The starting design is a 74-residue minibinder that lays two helices against ribosome-binding factor A from the Patescibacteria group.

Target sequence: MPYRLAKTNELIKQELGKIIFREEEFGQGILLTILDVKSSVNLRDAAITISVLPSLKGEEVLKQLTARIGFLQHQLNKTLNMHPVPRIRFVLNNTKETSQNLDILLNKLKSEDVHD

Starting sequence: MDDDDRRRRRRRRRRRRKLRQLRQMKRLLERIRRYLKENDGDGDDDDGEDEFDLLDQKLQTFLPNVEQLIKEAQ

This is the structural model for those sequences.
């Protein structure tokens, strides 16, 4: 991966992660992380792969981010000192079987530790 | 006290709440990983533990991203 492309992907991942944490709420017990950022070679577009726990909430979170994508893009443009800033889009990384097993185990441990 | 001060206070309370929730999720994921390692029996059994290895690999992906987010949001 070219140095400029790799640097851009890392900057987007860091700054967009902070923006989403600051500006979005998904409800209790929902965790979103950015797994990967892939910008096109010409830096016009960037695909933002997200992962959501519990995986059941993945589509709901994706829908919220996509509906607010203009606002999130604007925040990213203000933060990044680069030209151009890639146009973002979100892609859900939902590895069905393994994510469901993690959800089940998370629920079991929550029940055993906290009665609330 | 003016409206800007009230908005800053609300944003700080929301950020603190989100950080507490994120740290709680991190601790839960760390406990799951510890549980998987302690019940893995890795020294003696290979093939019967593939599901645990896959779950551990997923946790290895989630935990560093969660830790990075906590550091970035503080």

On the binder's first helix, Arg14, Arg17 and Lys18 gather around target loop residue Glu25, while Leu28 and Ile32 meet a leucine-rich target helix. The second helix sets Phe62 against the target's strands, and both helices touch target Phe21. All structures and binding outcomes described here are computed predictions, not experimental measurements. Each step modifies the reference, the best design so far, and its substitutions are kept only if they improve on it.

## Step 1: R17S and Q21L

Basically, R17S with Q21L pushes predicted binding sharply downward. In the binder's first helix, Arg17 forms a salt bridge with target Glu25, and Gln21 grazes target Gln28. The variant cannot be placed reliably. Losing the charge pair is a plausible cause, although the two substitutions are not separated.

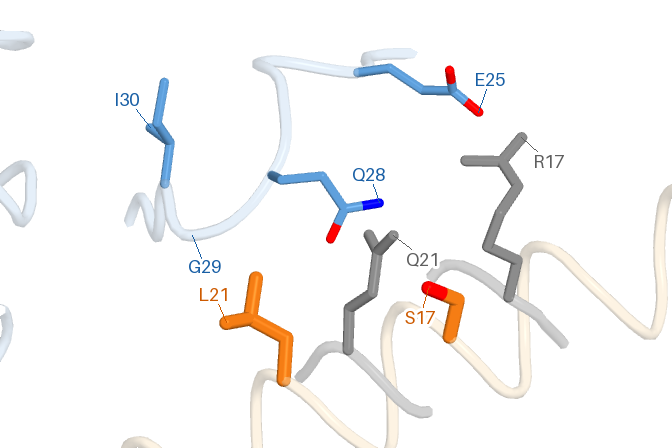
R17S and Q21L near target Glu25 and Gln28, with old side chains gray, new ones orange and target residues blue. Only one of the repeated predictions is pictured each time, with dashes for its possible hydrogen bonds; only those that persist from model to model count as bonds in the text.

## Step 2: L19M and L22F

Predicted binding after L19M and L22F is much weaker. Binder Leu22 rests against target Phe21, which binder Leu19 only brushes. A bulkier ring at position 22 might crowd that phenylalanine, but no dependable arrangement of the complex emerges to confirm this.

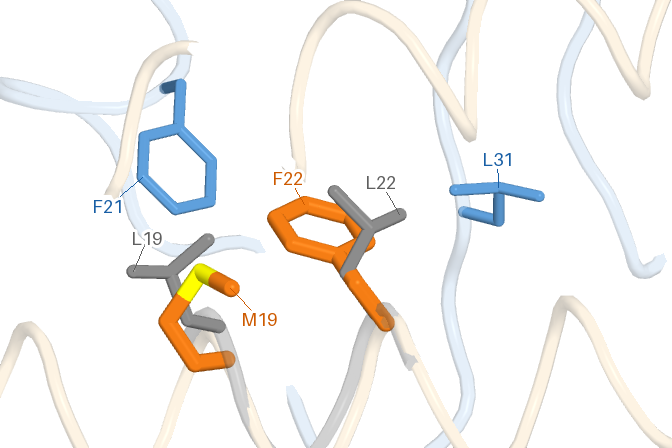
L19M and L22F beside target Phe21 and Leu31.

## Step 3: L28N and I32K

Looking at L28N with I32K, the computed binding verdict is strongly unfavorable. Binder Leu28 and Ile32 together cover target Leu102, Leu105, Leu106 and Leu109. The variant's placement is uncertain, but an amide and a charged amine are probably costly to strip of water against so oily a surface.

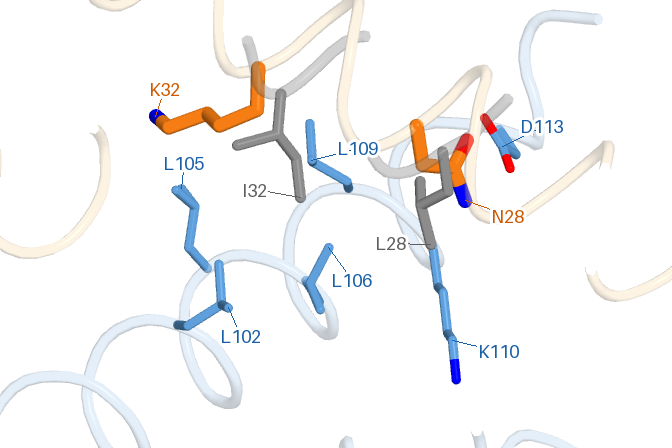
L28N and I32K facing target Leu102, Leu105, Leu106 and Leu109.

## Step 4: E72M

The modelled grip of the E72M variant on the target tightens. Near the end of the binder's second helix, Glu72 forms a salt bridge with target Lys18. Methionine gives up the charge but still lies along that lysine and also reaches target Gln14, suggesting that packing is worth more here than the ion pair. E72M enters the reference.

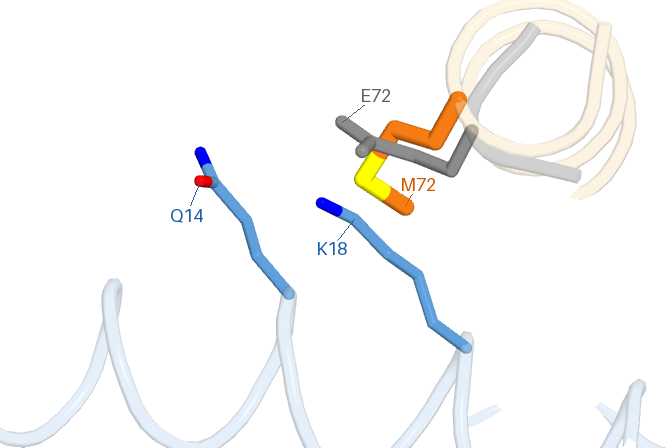
E72M beside target Gln14 and Lys18.

## Step 5: K18R

Basically, K18R pushes expected binding downward. The binder's own Lys18 donates hydrogen bonds to the backbone of target Phe21, Arg22 and Glu24, where a helix ends. Arginine keeps only the bond to Phe21, and contacts elsewhere also lapse. A compact ammonium group may fit this cluster of carbonyls better than a broad, flat guanidinium.

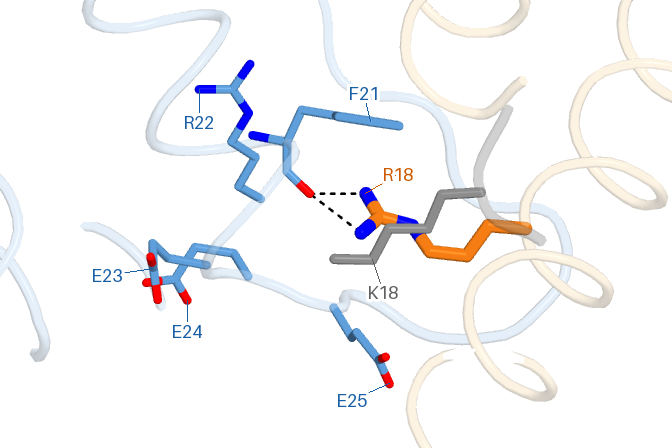
K18R against the target segment from Phe21 to Glu25.

## Step 6: T61A

Computed binding after T61A is about the same. Thr61, on the binder's second helix, leans on target strand residue Leu35, which the shorter alanine hardly reaches. That contact appears to contribute little, and the reference keeps threonine.

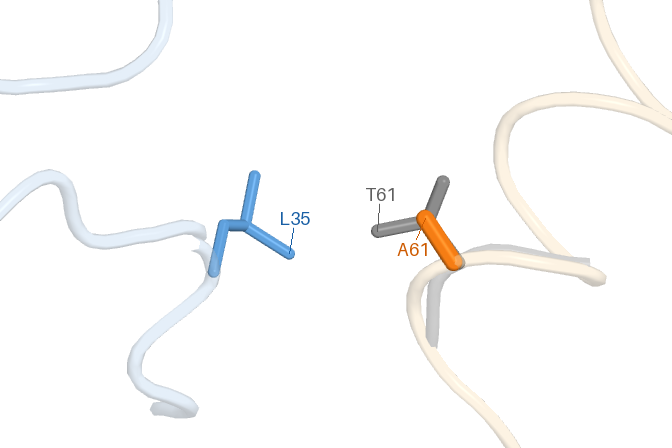
T61A next to target Leu35.

## Step 7: I32Y and L59M

For I32Y with L59M, the predicted binding verdict is unfavorable. Binder Tyr32 retains most of isoleucine's partners but loses target Leu106, while binder Met59 touches target Leu102 as leucine does. The large, polar-tipped ring may nest poorly among the leucines, though the methionine could share responsibility.

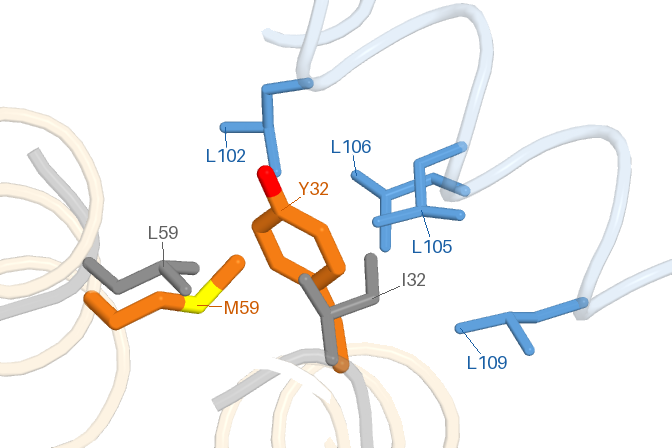
I32Y and L59M along target Leu102, Leu105, Leu106 and Leu109.

## Step 8: L55M and L69N

With L55M and L69N, the binder's predicted grip tightens. On its second helix, Met55 keeps target Asn101 and Leu102 but leaves Thr98, and Asn69 still touches target Phe21. Elsewhere, binder Phe62 gains target Leu32 and binder Met72 gains target Phe21, while binder Asn65 loses hydrogen bonds. These mixed changes offer no clear explanation. Both substitutions pass into the reference.

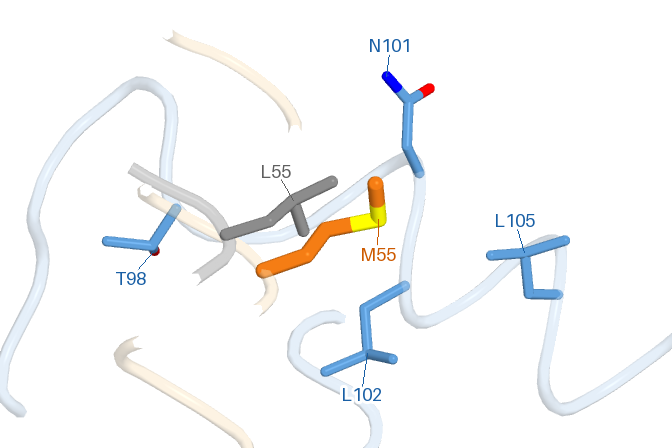
L55M among target Thr98, Asn101, Leu102 and Leu105.

## Step 9: R11E and I32Y

R11E with I32Y pushes modelled binding steeply downward. Binder position 11 has no lasting target contact in either form. Binder Tyr32 loses target Leu106 and Leu109, and binder Met55 slips off target Leu102. Tyrosine again looks ill suited to this patch, although the charge reversal could also act at a distance.

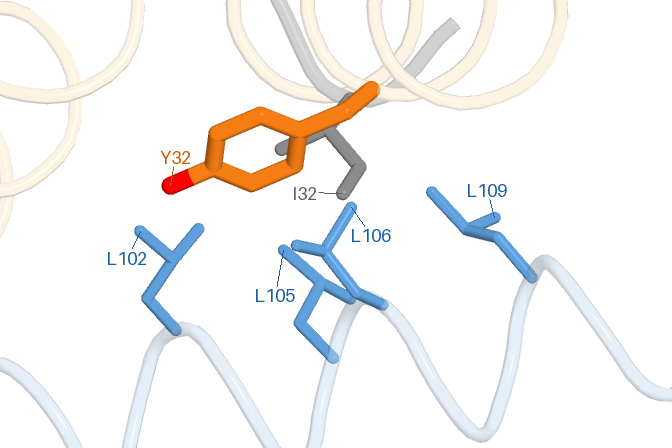
I32Y opposite target Leu102, Leu105, Leu106 and Leu109.

## Step 10: R11I

Expected binding after R11I is essentially unchanged. Neither arginine nor isoleucine at this first-helix position engages the target steadily, so the positive charge seems dispensable. The reference retains Arg11.

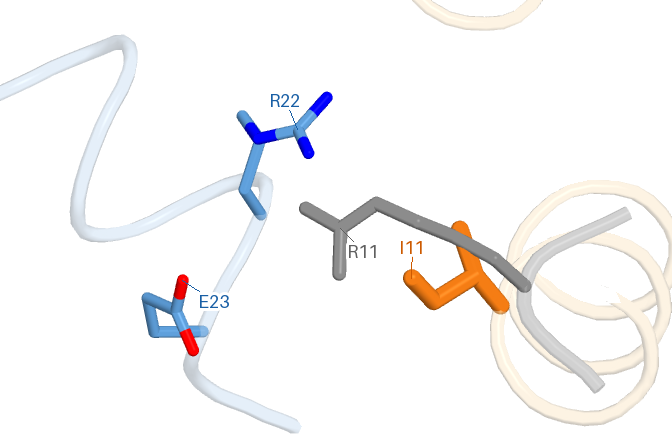
R11I shown with target Arg22 and Glu23.

## Step 11: F62N

Looking at F62N, the modelled binding verdict is unfavorable. Binder Phe62 spreads across the target strands, from Leu31 to Thr33 and from Ser51 to Leu53. Asparagine adds a hydrogen bond to target Thr33, but its packing shrinks to Leu31 and Leu53. The bond apparently cannot repay the lost ring surface.

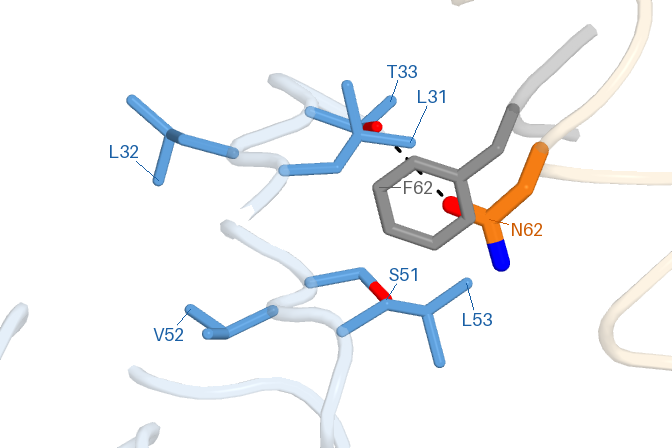
F62N over target Leu31, Thr33, Ser51 and Leu53.

## Step 12: I32M and F62M

The computed grip of the variant carrying I32M and F62M neither tightens nor loosens appreciably. Binder Met32 preserves isoleucine's leucine contacts, whereas binder Met62 holds only target Leu53. New contacts along the leucine-rich helix, including binder Tyr35 with target Lys108, may offset that loss. Neither substitution is kept.

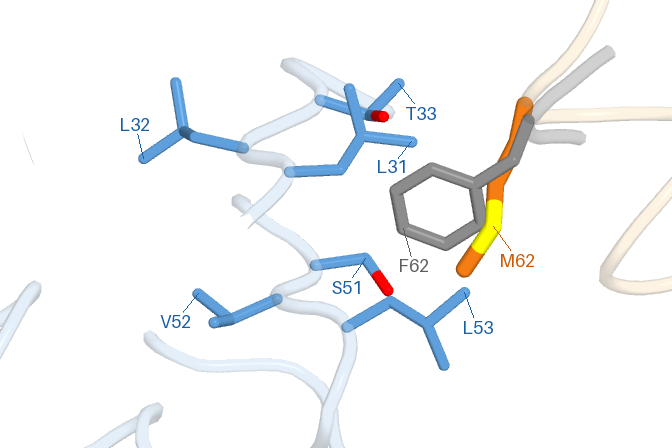
F62M above target Leu31 to Thr33 and Ser51 to Leu53.

## Step 13: R11K and F62Q

Basically, R11K with F62Q pushes predicted binding downward. Binder position 11 remains without a steady partner. Binder Gln62 forms hydrogen bonds to target Thr33 and Ser51, but of the ring's broad footprint it retains packing only with Leu53. As with asparagine, polar bonds alone seem insufficient.

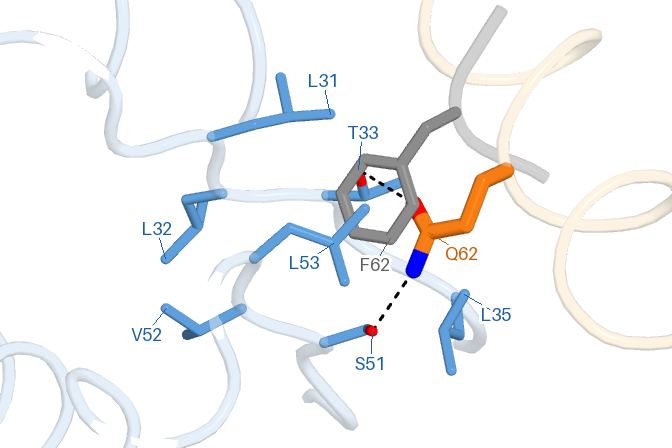
F62Q near target Thr33, Ser51 and Leu53.

## Step 14: R14V and M55L

Modelled binding after R14V and M55L is weaker. Valine removes the salt bridge from binder Arg14 to target Glu25, and the restored binder Leu55 touches target Leu102 without reaching Asn101. Either loss could matter, and their shares cannot be told apart.

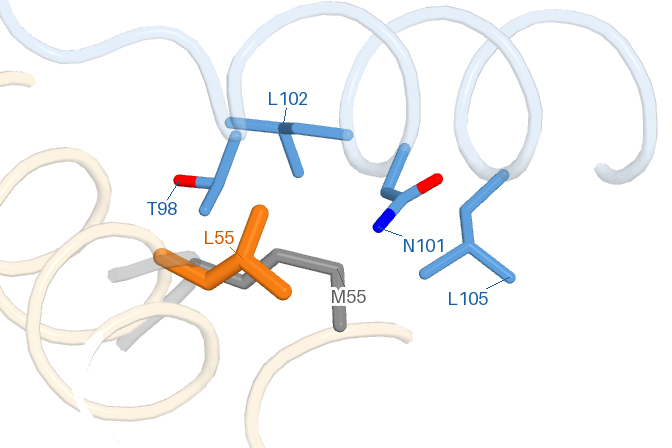
M55L beside target Thr98, Asn101, Leu102 and Leu105.

## Step 15: K18F and F62Q

For K18F with F62Q, the predicted binding verdict is heavily unfavorable. No trustworthy bound structure results, so the explanation rests on chemistry. A phenylalanine side chain cannot donate the hydrogen bonds that binder Lys18 gives to the target backbone, and glutamine removes the ring from the target strands. Both anchors probably suffer at once.

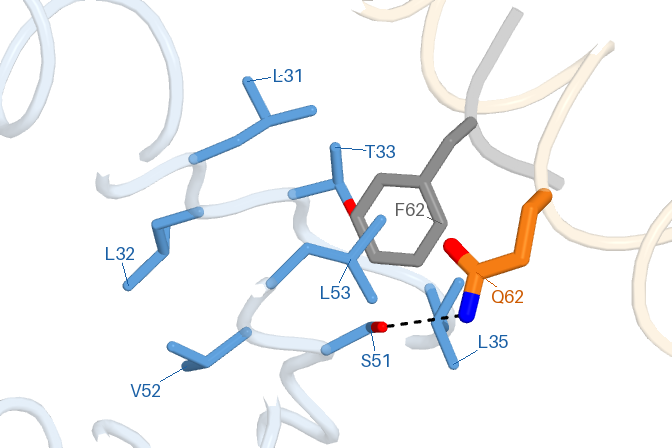
F62Q shown with target Leu31, Thr33, Ser51 and Leu53.

## Step 16: T61H

The expected grip of the T61H variant stays much as it was. Binder Thr61 now only skims target Thr33 and Leu35, and histidine settles more fully against Leu35. Like the earlier alanine, this suggests that contact here has little influence. Threonine stays.

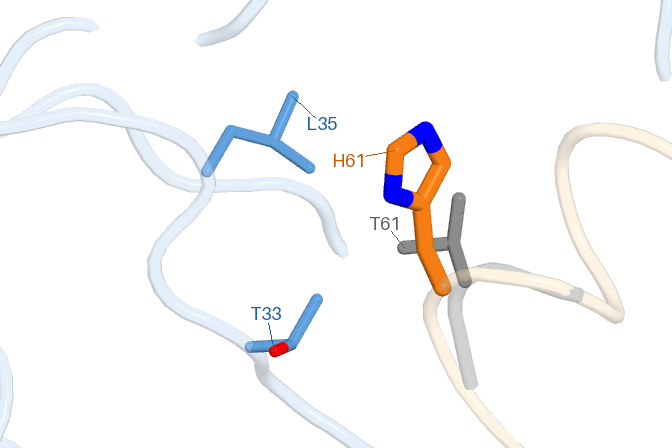
T61H next to target Thr33 and Leu35.

## Step 17: L59F

Basically, L59F pushes computed binding far downward. Leu59, on the binder's second helix, lightly touches target Leu102, while phenylalanine finds no stable target contact. So small a loss does not explain so large a drop. The ring may instead disturb how the binder's helices fit together.

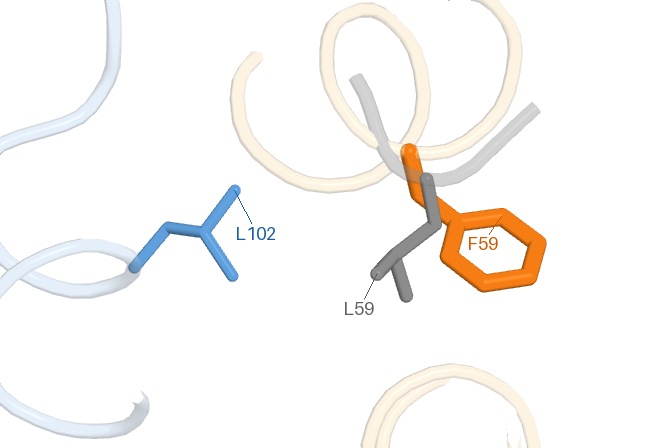
L59F near target Leu102.

## Step 18: K18M and T61R

Predicted binding after K18M and T61R is weaker. Binder Met18 still lies against target Phe21 but lacks lysine's backbone hydrogen bonds and its contact with target Glu25. Binder Arg61 rests on target Leu35. Since position 61 tolerates other changes, the missing ammonium group is the likelier cause, though it is not isolated.

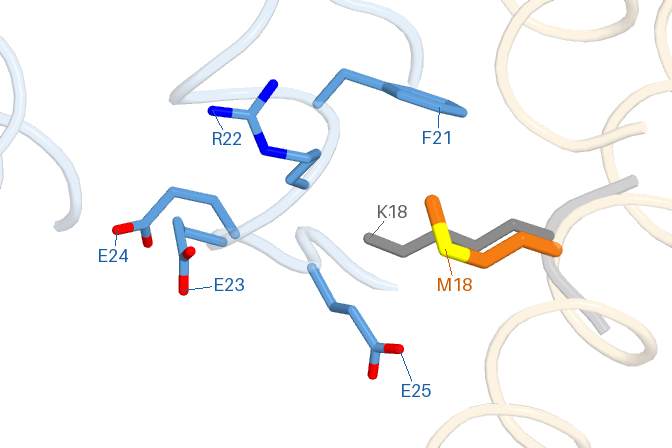
K18M against the target segment from Phe21 to Glu25.

## Step 19: L59I and F62H

Looking at L59I with F62H, the predicted binding verdict is favorable. Binder Ile59 makes fuller contact with target Leu102. Binder His62 keeps nearly all of phenylalanine's footprint and adds hydrogen bonds to target Thr33 and Ser51, while binder Asn65 gains one to the backbone of target Leu32. A polar ring plausibly suits this mixture of hydroxyls and hydrocarbon, but the credit belongs to the pair, and both are kept.

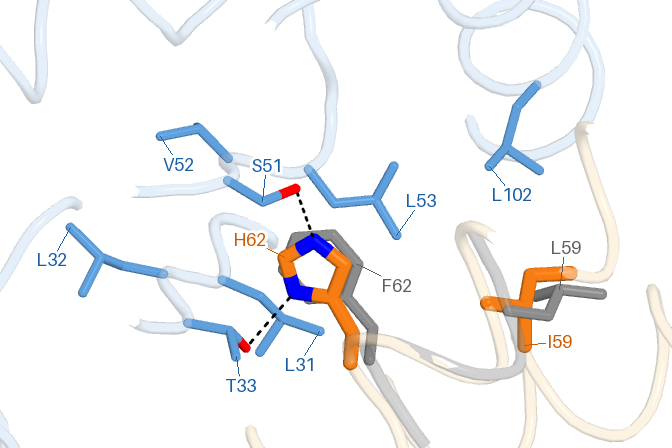
L59I and F62H with target Thr33, Ser51, Leu53 and Leu102.

## The resulting design and the target's preferences

The best design overall carries L55M, L59I, F62H, L69N and E72M, all on the second helix. It is predicted to bind far better than the starting design, with a confidently modelled interface.

Final sequence: MDDDDRRRRRRRRRRRRKLRQLRQMKRLLERIRRYLKENDGDGDDDDGEDEFDLMDQKIQTHLPNVEQNIKMAQ

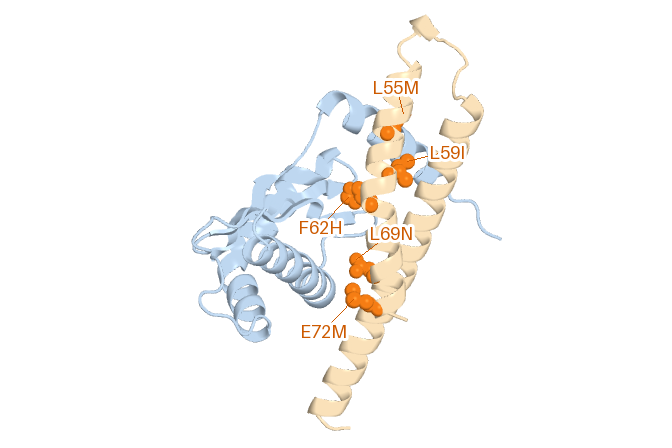
The final complex, with the target pale blue, the binder pale orange and side chains that differ from the start as orange spheres.

On the binder's first helix, the predictions favor lysine at position 18 for bonding to the target backbone, with Arg14 and Arg17 paired to target Glu25 and Leu22 against target Phe21. Facing the target's leucine-rich helix, they favor nonpolar, non-aromatic side chains at binder positions 28, 32, 55 and 59. Over the target strands, binder position 62 does best in these models with a ring, especially histidine alongside Ile59. Methionine is preferred to glutamate at binder position 72, and Asn69 is supported only together with Met55.

The predictions disfavor replacing binder Lys18, even with arginine, and placing an amide at position 62 or phenylalanine at 59. On the less direct evidence of paired substitutions, they also discourage tyrosine or lysine at 32 and removal of the arginines facing target Glu25. Binder positions 11 and 61 offer little predicted gain, so the priority is to preserve close packing and add hydrogen bonds where they leave it largely intact.